Point mutations in a minibinder designed against a PTS EIIA domain

Target, the PTS EIIA type-2 domain of the Haemophilus influenzae multiphosphoryl transfer protein: LELSESNIHLNANAIDKQQAIEMAVSALVQAGNVENGYLQGMLARELQTSTFLGNGIAIPHGTLDTRLMVKKTGVQVFQFPQGIEWGEGNIAYVVIGIAARSDEHLSLLRQLTHVLSDEDTAAKLAKITDVAEFCAILMGE

Starting binder, 66 residues: SERQREFARRLVTHLIVQFVYRYGFADDAPEELIELLAENFGGVSKDELREMWREVRAELLELEAQ

In silico complex, binder last:
């Protein structure tokens, strides 16, 4: 998995969690990661259990049934500086939409966990305006 | 740190949800999966992963019954 500036969408705005998920799926479709029907899978997965990780981070992804709609494993990262309600009083500032055919994304998730588990780093990502700097921090550079 | 460990536990929990469905709500996690997760997410022991599987499975069965 590669994370590049084209997969990072800074200064985004959405009115709620559903719209944020719609934006993430739209980006995944445009990048060739998933088929159009993937949206229902991501919404259904979120209803099973919230994908909020803490530190202002959410990782919406699809159900097992929708993995057949994944053409190419990938992620799309959205920064919502104003915050999105993610349930139970949790506010997401960075939303990472994930499409995975198998466990190919584990190394990326391990790297993201290392970076994002640090509260100060996560807080910084919520406010960065330079996409190259954002990408470098996520990649642990 | 303990905060980094808790973050990793939350992420692993989300992965386990998918695997419980994949393995048909098996009573116990496949040992190969336990080893893979322990290798990739340090700070979460194999015993913790087995317990997390059972907890997630129980929660998902409750939701499916509604």
């Amino acid at each position: 998995l590669e994370l590049s500036e084209s997969n990072i969408h800074l200064n985004a705005n959405a009115i709620d969690k559903q719209q944020a998920i719609e934006m993430a799926v739209s980006a995944l479709v445009q990048a060739g990661n998933v088929e159009n029907g993937y949206l229902q899978g991501m919404l259904a997965r979120e209803l099973q259990t919230s994908t909020f990780l803490g530190n202002g981070i959410a990782i919406p992804h699809g159900t097992l049934d929708t993995r057949l709609m994944v053409k190419k494993t990938g992620v799309q990262v959205f920064q919502f500086p104003q915050g999105i309600e993610w349930g139970e009083g949790n506010i997401a500032y960075v939303v990472i939409g994930i499409a995975a055919r198998s466990d190919e994304h584990l190394s990326l998730l391990r790297q993201l966990t290392h970076v994002l588990s640090d509260e100060d780093t996560a807080a910084k990502l919520a406010k960065i305006t330079d996409v190259a700097e954002f990408c470098a921090i996520l990649m642990g550079e | 740190s303990e905060r980094q460990r808790e973050f990793a536990r939350r992420l692993v929990t989300h992965l386990i949800v998918q695997f419980v469905y994949r393995y048909g709500f098996a009573d116990d996690a496949p040992e190969e999966l336990i080893e893979l997760l322990a290798e990739n997410f340090g700070g979460v022991s194999k015993d913790e992963l087995r317990e997390m599987w059972r907890e997630v499975r129980a929660e998902l069965l409750e939701l499916e019954a509604q």

The site on the target comprised a loop-rich stretch from Thr49 to Gly62, flanked by helical residues such as Arg45, Gln48 and Arg67, and a mostly helical stretch from His105 to Glu119. All structures and outcomes reflect a computed view of the interface, not laboratory measurements. Each variant was made from, and compared with, the best design so far, termed the template.

The first variant carried p.His14Gln in helix 1. Binder His14 had no assignable contacts, since the starting design could not be placed reliably on the target. With this mutation, predicted binding rose. Gln14 hydrogen-bonded to target Arg45 and the Ser50 backbone and rested against Ile59. Its flexible amide, able to donate and accept hydrogen bonds at once, probably suited these partners better than the histidine ring. This variant became the template.

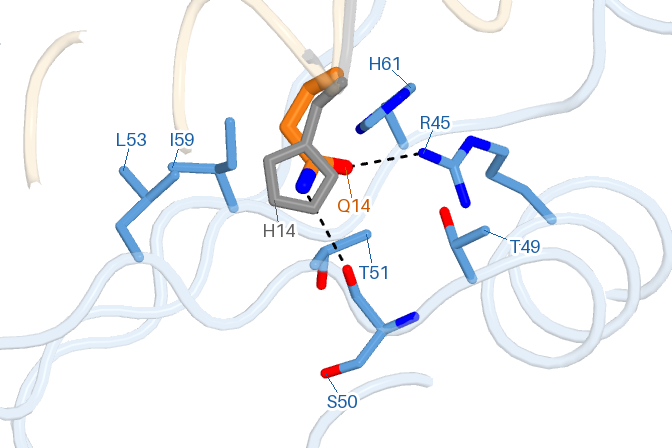
Binder p.His14Gln, with the old side chain in gray, the new one in orange, and target residues including Arg45, Ser50 and Ile59 in blue. Only one of the repeated predictions is pictured each time, with dashes for its possible hydrogen bonds; some don't hold up in repeat predictions, and the text doesn't count them.

In helix 3, p.Leu63Gln replaced a leucine that lay against target Gln48. Here the mutation kept modelled binding about steady. Gln63 only grazed target Gln48 and Thr49. Elsewhere, binder Gln14 and Arg22 gained contacts while Phe7 and Leu15 lost some, and these shifts may have cancelled out. The template was retained.

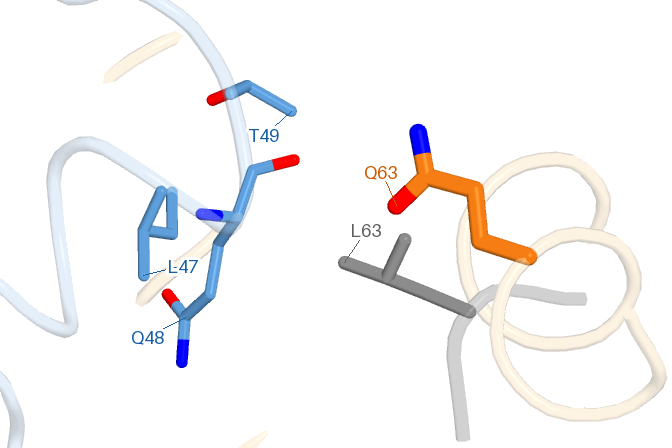
Binder p.Leu63Gln beside target Leu47, Gln48 and Thr49.

Tyr21 in helix 1, which also touched target Gln48, was altered by p.Tyr21His. The predicted result was essentially no change in binding. The smaller ring brushed target Gln48 and Leu64, while binder Val17 and Arg22, respectively, gained contact with these residues, perhaps compensating. Tyrosine was kept.

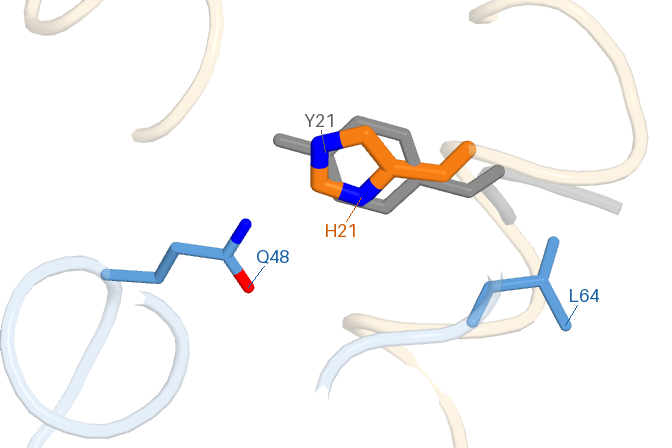
Binder p.Tyr21His with target Gln48 and Leu64.

The mutation p.Glu64Met replaced a helix 3 glutamate that had no lasting contact with the target. This variant was predicted to be a weaker binder than the template. It no longer had a reliable bound position, which direct contacts did not explain. Exchanging a charge for a hydrophobic side chain may have disturbed the binder itself. The mutation was dropped.

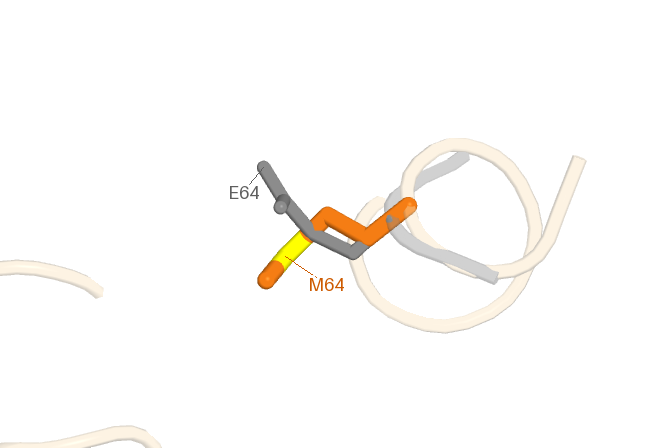
Binder p.Glu64Met, with the old binder superimposed on the new pose and no target residue near enough to draw.

In helix 1, p.Leu15Asn changed a leucine nestled against target His105, Leu106 and Leu109. Put simply, the binder was now expected to stick less tightly. No dependable placement on the target emerged. A short, polar asparagine was probably a poor partner for the target leucines, which offer nothing to replace the water an amide sheds on burial. Leu15 was retained.

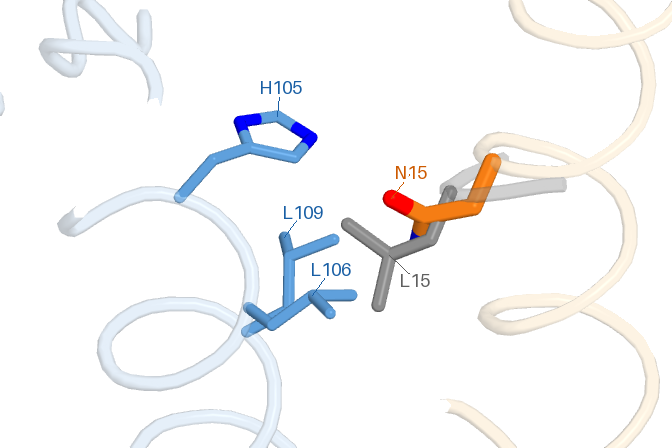
Binder p.Leu15Asn facing target His105, Leu106 and Leu109.

Next, p.Glu6Gln neutralized a helix 1 residue with no persistent target contact. Computed binding rose. Gln6 likewise had no steady partner, although binder Leu60 now met target Gln48. The local contacts did not explain the gain; removing a negative charge might have eased the approach to target Asp118 and Glu119. The mutation joined p.His14Gln in the template.

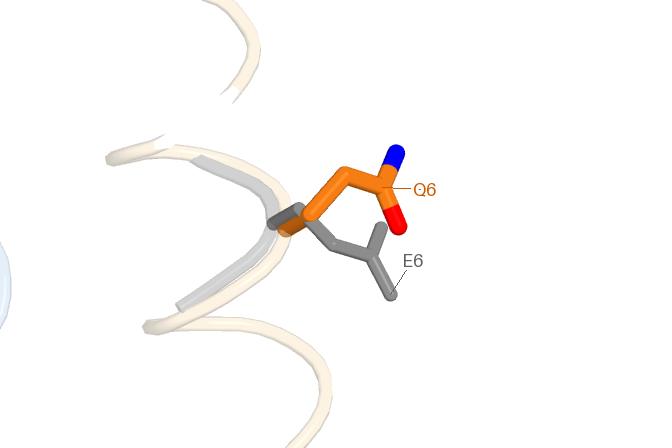
Binder p.Glu6Gln, with no target residue close enough to be shown.

Near the start of helix 1, p.Gln4Thr replaced a glutamine that leaned on target Ser117. Here the change left predicted binding about level. The shorter threonine scarcely reached Ser117, suggesting that this contact alone contributed little. The template was unchanged.

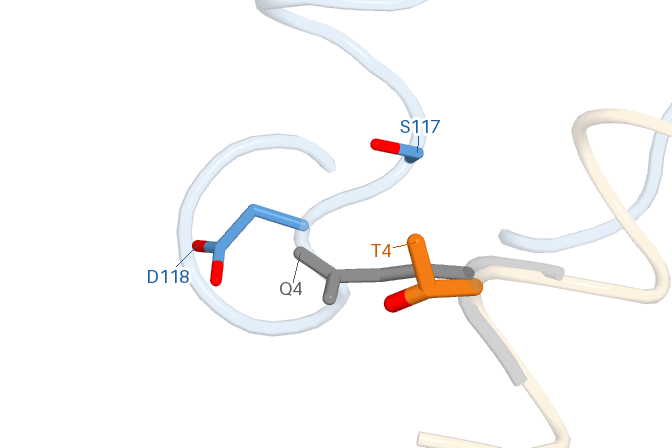
Binder p.Gln4Thr near target Ser117 and Asp118.

In helix 2, p.Leu37Trp enlarged a residue that only skimmed target Leu106. The modelled result was a loss of binding. Tryptophan engaged Leu106 no better. Despite some new contacts elsewhere, binder Leu15 lost target Leu106, binder Gln14 lost target Leu53, and binder Asn40 gave up a hydrogen bond to target Arg110. The bulky ring may have shifted how the helices sat on the site. Leucine was kept.

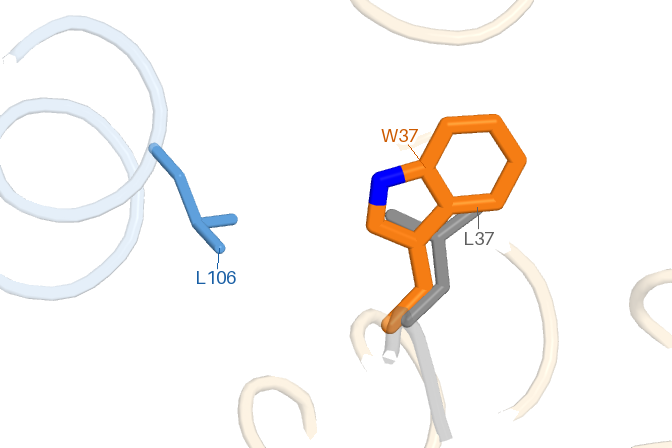
Binder p.Leu37Trp with target Leu106.

The mutation p.Gly43Ile placed a branched side chain at a loop position that made no regular target contact. This variant was computed to bind more weakly than the template. Ile43 found no partner either. Binder Gln14 and Gln18 gained contacts, but Arg3, Phe7 and Leu11 lost theirs with target Glu119, Gly54 and Thr113, respectively. Glycine permits backbone angles that isoleucine disfavors, so a strained loop may have repositioned helix 1. The mutation was not carried forward.

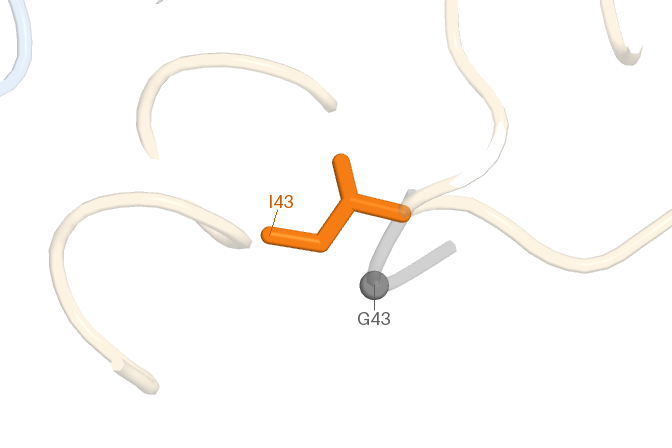
Binder p.Gly43Ile, with no target residue within drawing distance.

With p.Gln4Lys, the helix 1 glutamine resting on target Ser117 became a lysine. In short, the binder was predicted to hold the target more tightly. Lys4 preserved the Ser117 contact and formed a salt bridge with target Asp118. As neutral threonine had made little difference here, the gain probably came from a positive charge on a chain long enough to reach the aspartate. The template now carried p.Gln4Lys, p.Glu6Gln and p.His14Gln.

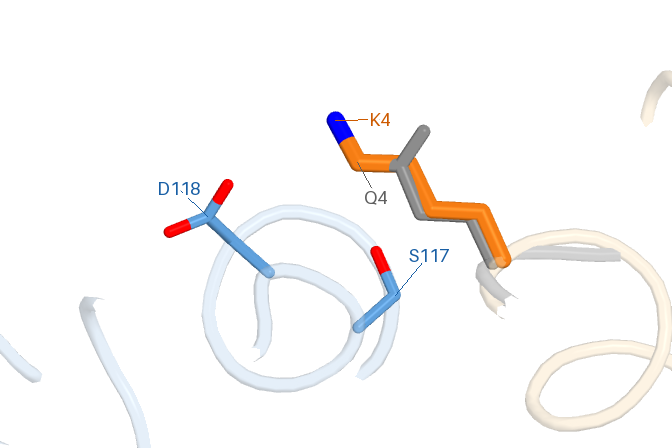
Binder p.Gln4Lys near target Ser117 and Asp118.

The mutation p.Phe7Tyr added a hydroxyl to a helix 1 ring surrounded by target Leu53, Gly54, Asn55, Ile57, Thr113, Leu116 and Ser117. Predicted binding dropped sharply. Tyr7 lacked the contacts with Ile57 and Thr113, and nearby binder Arg3 and Lys4 lost packing against target Ser117 to Glu119, although binder Gln18 and Phe41 gained contacts. The partly hydrophobic pocket probably could not house the hydroxyl, which would displace the ring and that end of the helix. Phe7 was retained.

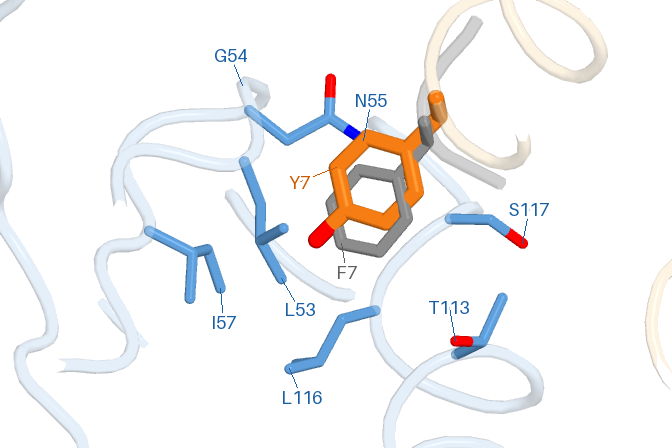
Binder p.Phe7Tyr among target residues including Leu53, Ile57, Thr113 and Leu116.

In p.Gln14Asn, a shorter amide replaced the helix 1 glutamine that hydrogen-bonded to target Arg45 and the Ser50 backbone and touched Ile59 and His61. Here computed binding held roughly steady. Asn14 kept all of these except the Ser50 bond, and the backbone of binder Asn40 gained a hydrogen bond to target Arg110. The Ser50 bond thus appeared dispensable or replaceable. The template kept glutamine.

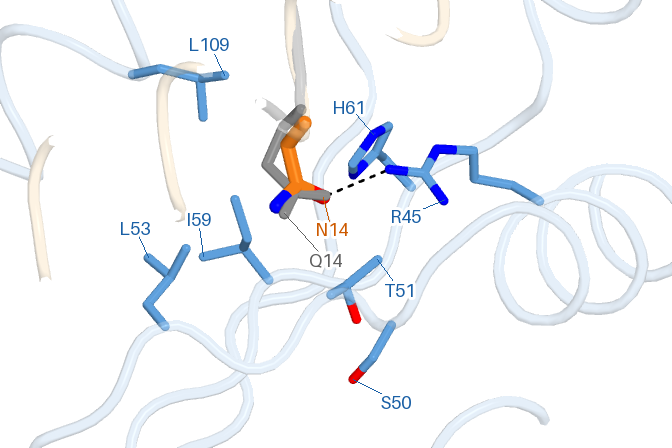
Binder p.Gln14Asn with target residues including Arg45, Ser50, Ile59 and His61.

The same glutamine, with its bonds to target Arg45 and Ser50, was exchanged in p.Gln14Thr. The predicted consequence was weaker binding. Thr14 touched only target His61 and made neither bond. Binder Lys4, Leu15 and Asn40 also lost contacts, while Arg3 and Arg10 gained some. Threonine was probably too short to reach Arg45, consistent with both amides faring better here than threonine or histidine. The mutation was discarded.

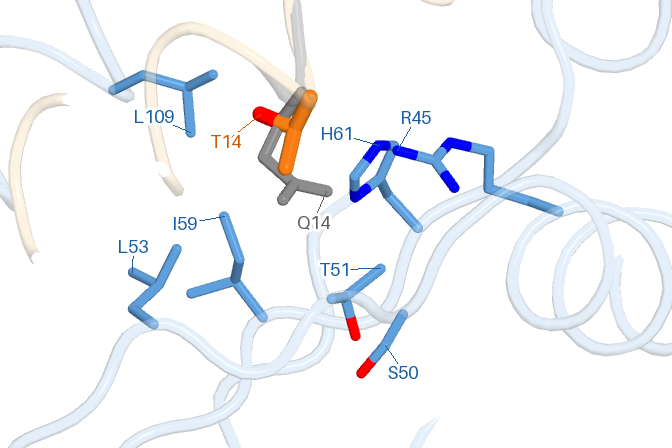
Binder p.Gln14Thr with target residues including Arg45, Ser50, Ile59 and His61.

The mutation p.Tyr21His was then repeated on the template that now included Lys4 and Gln6, in which Tyr21 still lay against target Gln48. This variant was a weaker predicted binder than the template. His21 again only brushed target Gln48 and Leu64, but this time binder Val17 lost target Thr49 and binder Leu63 lost target Gln48, with no offsetting gains. The smaller ring may have been tolerable only when its neighbors compensated. Tyrosine stayed.

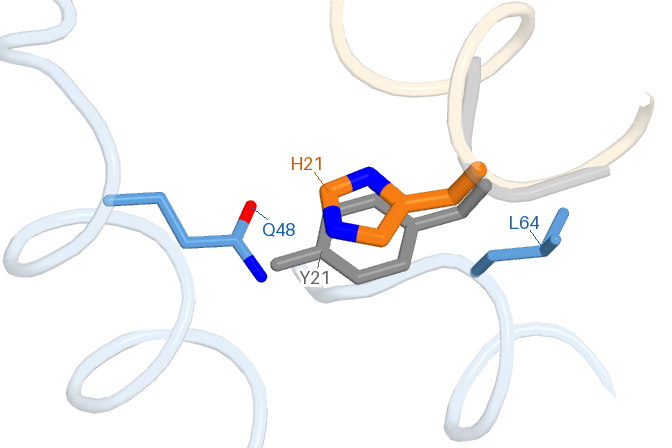
Binder p.Tyr21His alongside target Gln48 and Leu64.

The best design overall combined p.Gln4Lys, p.Glu6Gln and p.His14Gln. It was predicted to bind far better than the starting design, although confidence in its modelled interface was only moderate.

Final binder: SERKRQFARRLVTQLIVQFVYRYGFADDAPEELIELLAENFGGVSKDELREMWREVRAELLELEAQ

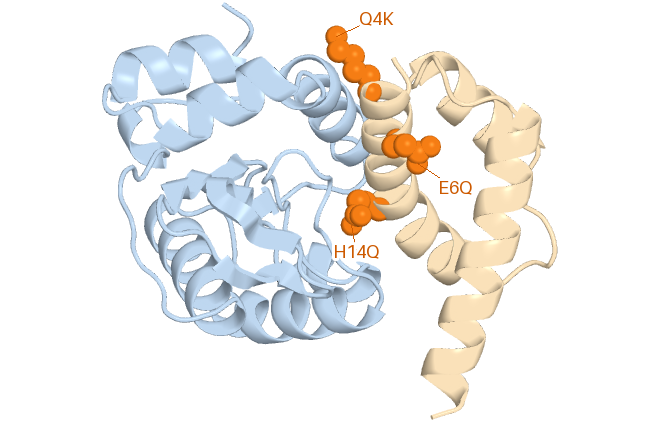
The final complex, with the target in pale blue, the binder in pale orange, and the mutated side chains Lys4, Gln6 and Gln14 as orange spheres.

Taken together, the predictions favored a binder that engaged this target mainly through helix 1. They favored phenylalanine at position 7 against target Leu53, Ile57 and Leu116, and leucine at position 15 against target Leu106 and Leu109. Position 14 did best with an amide able to hydrogen-bond to target Arg45, and position 4 with a long, positive side chain beside target Asp118. Glutamine was preferred to glutamate at position 6, and tyrosine was the safer choice at position 21. Other modelled contacts were not tested by mutation, including the salt bridge from binder Arg3 to target Glu119, the hydrogen bonds of binder Arg10 and Gln18, and the hydrophobic packing of binder Leu11 and Phe41.

The predictions argued most strongly against a ring hydroxyl at binder position 7, and also against threonine at 14, polar asparagine at 15 and bulky tryptophan at 37. They also favored keeping binder Gly43 and Glu64 over the hydrophobic replacements tried, even though neither residue steadily touched the target.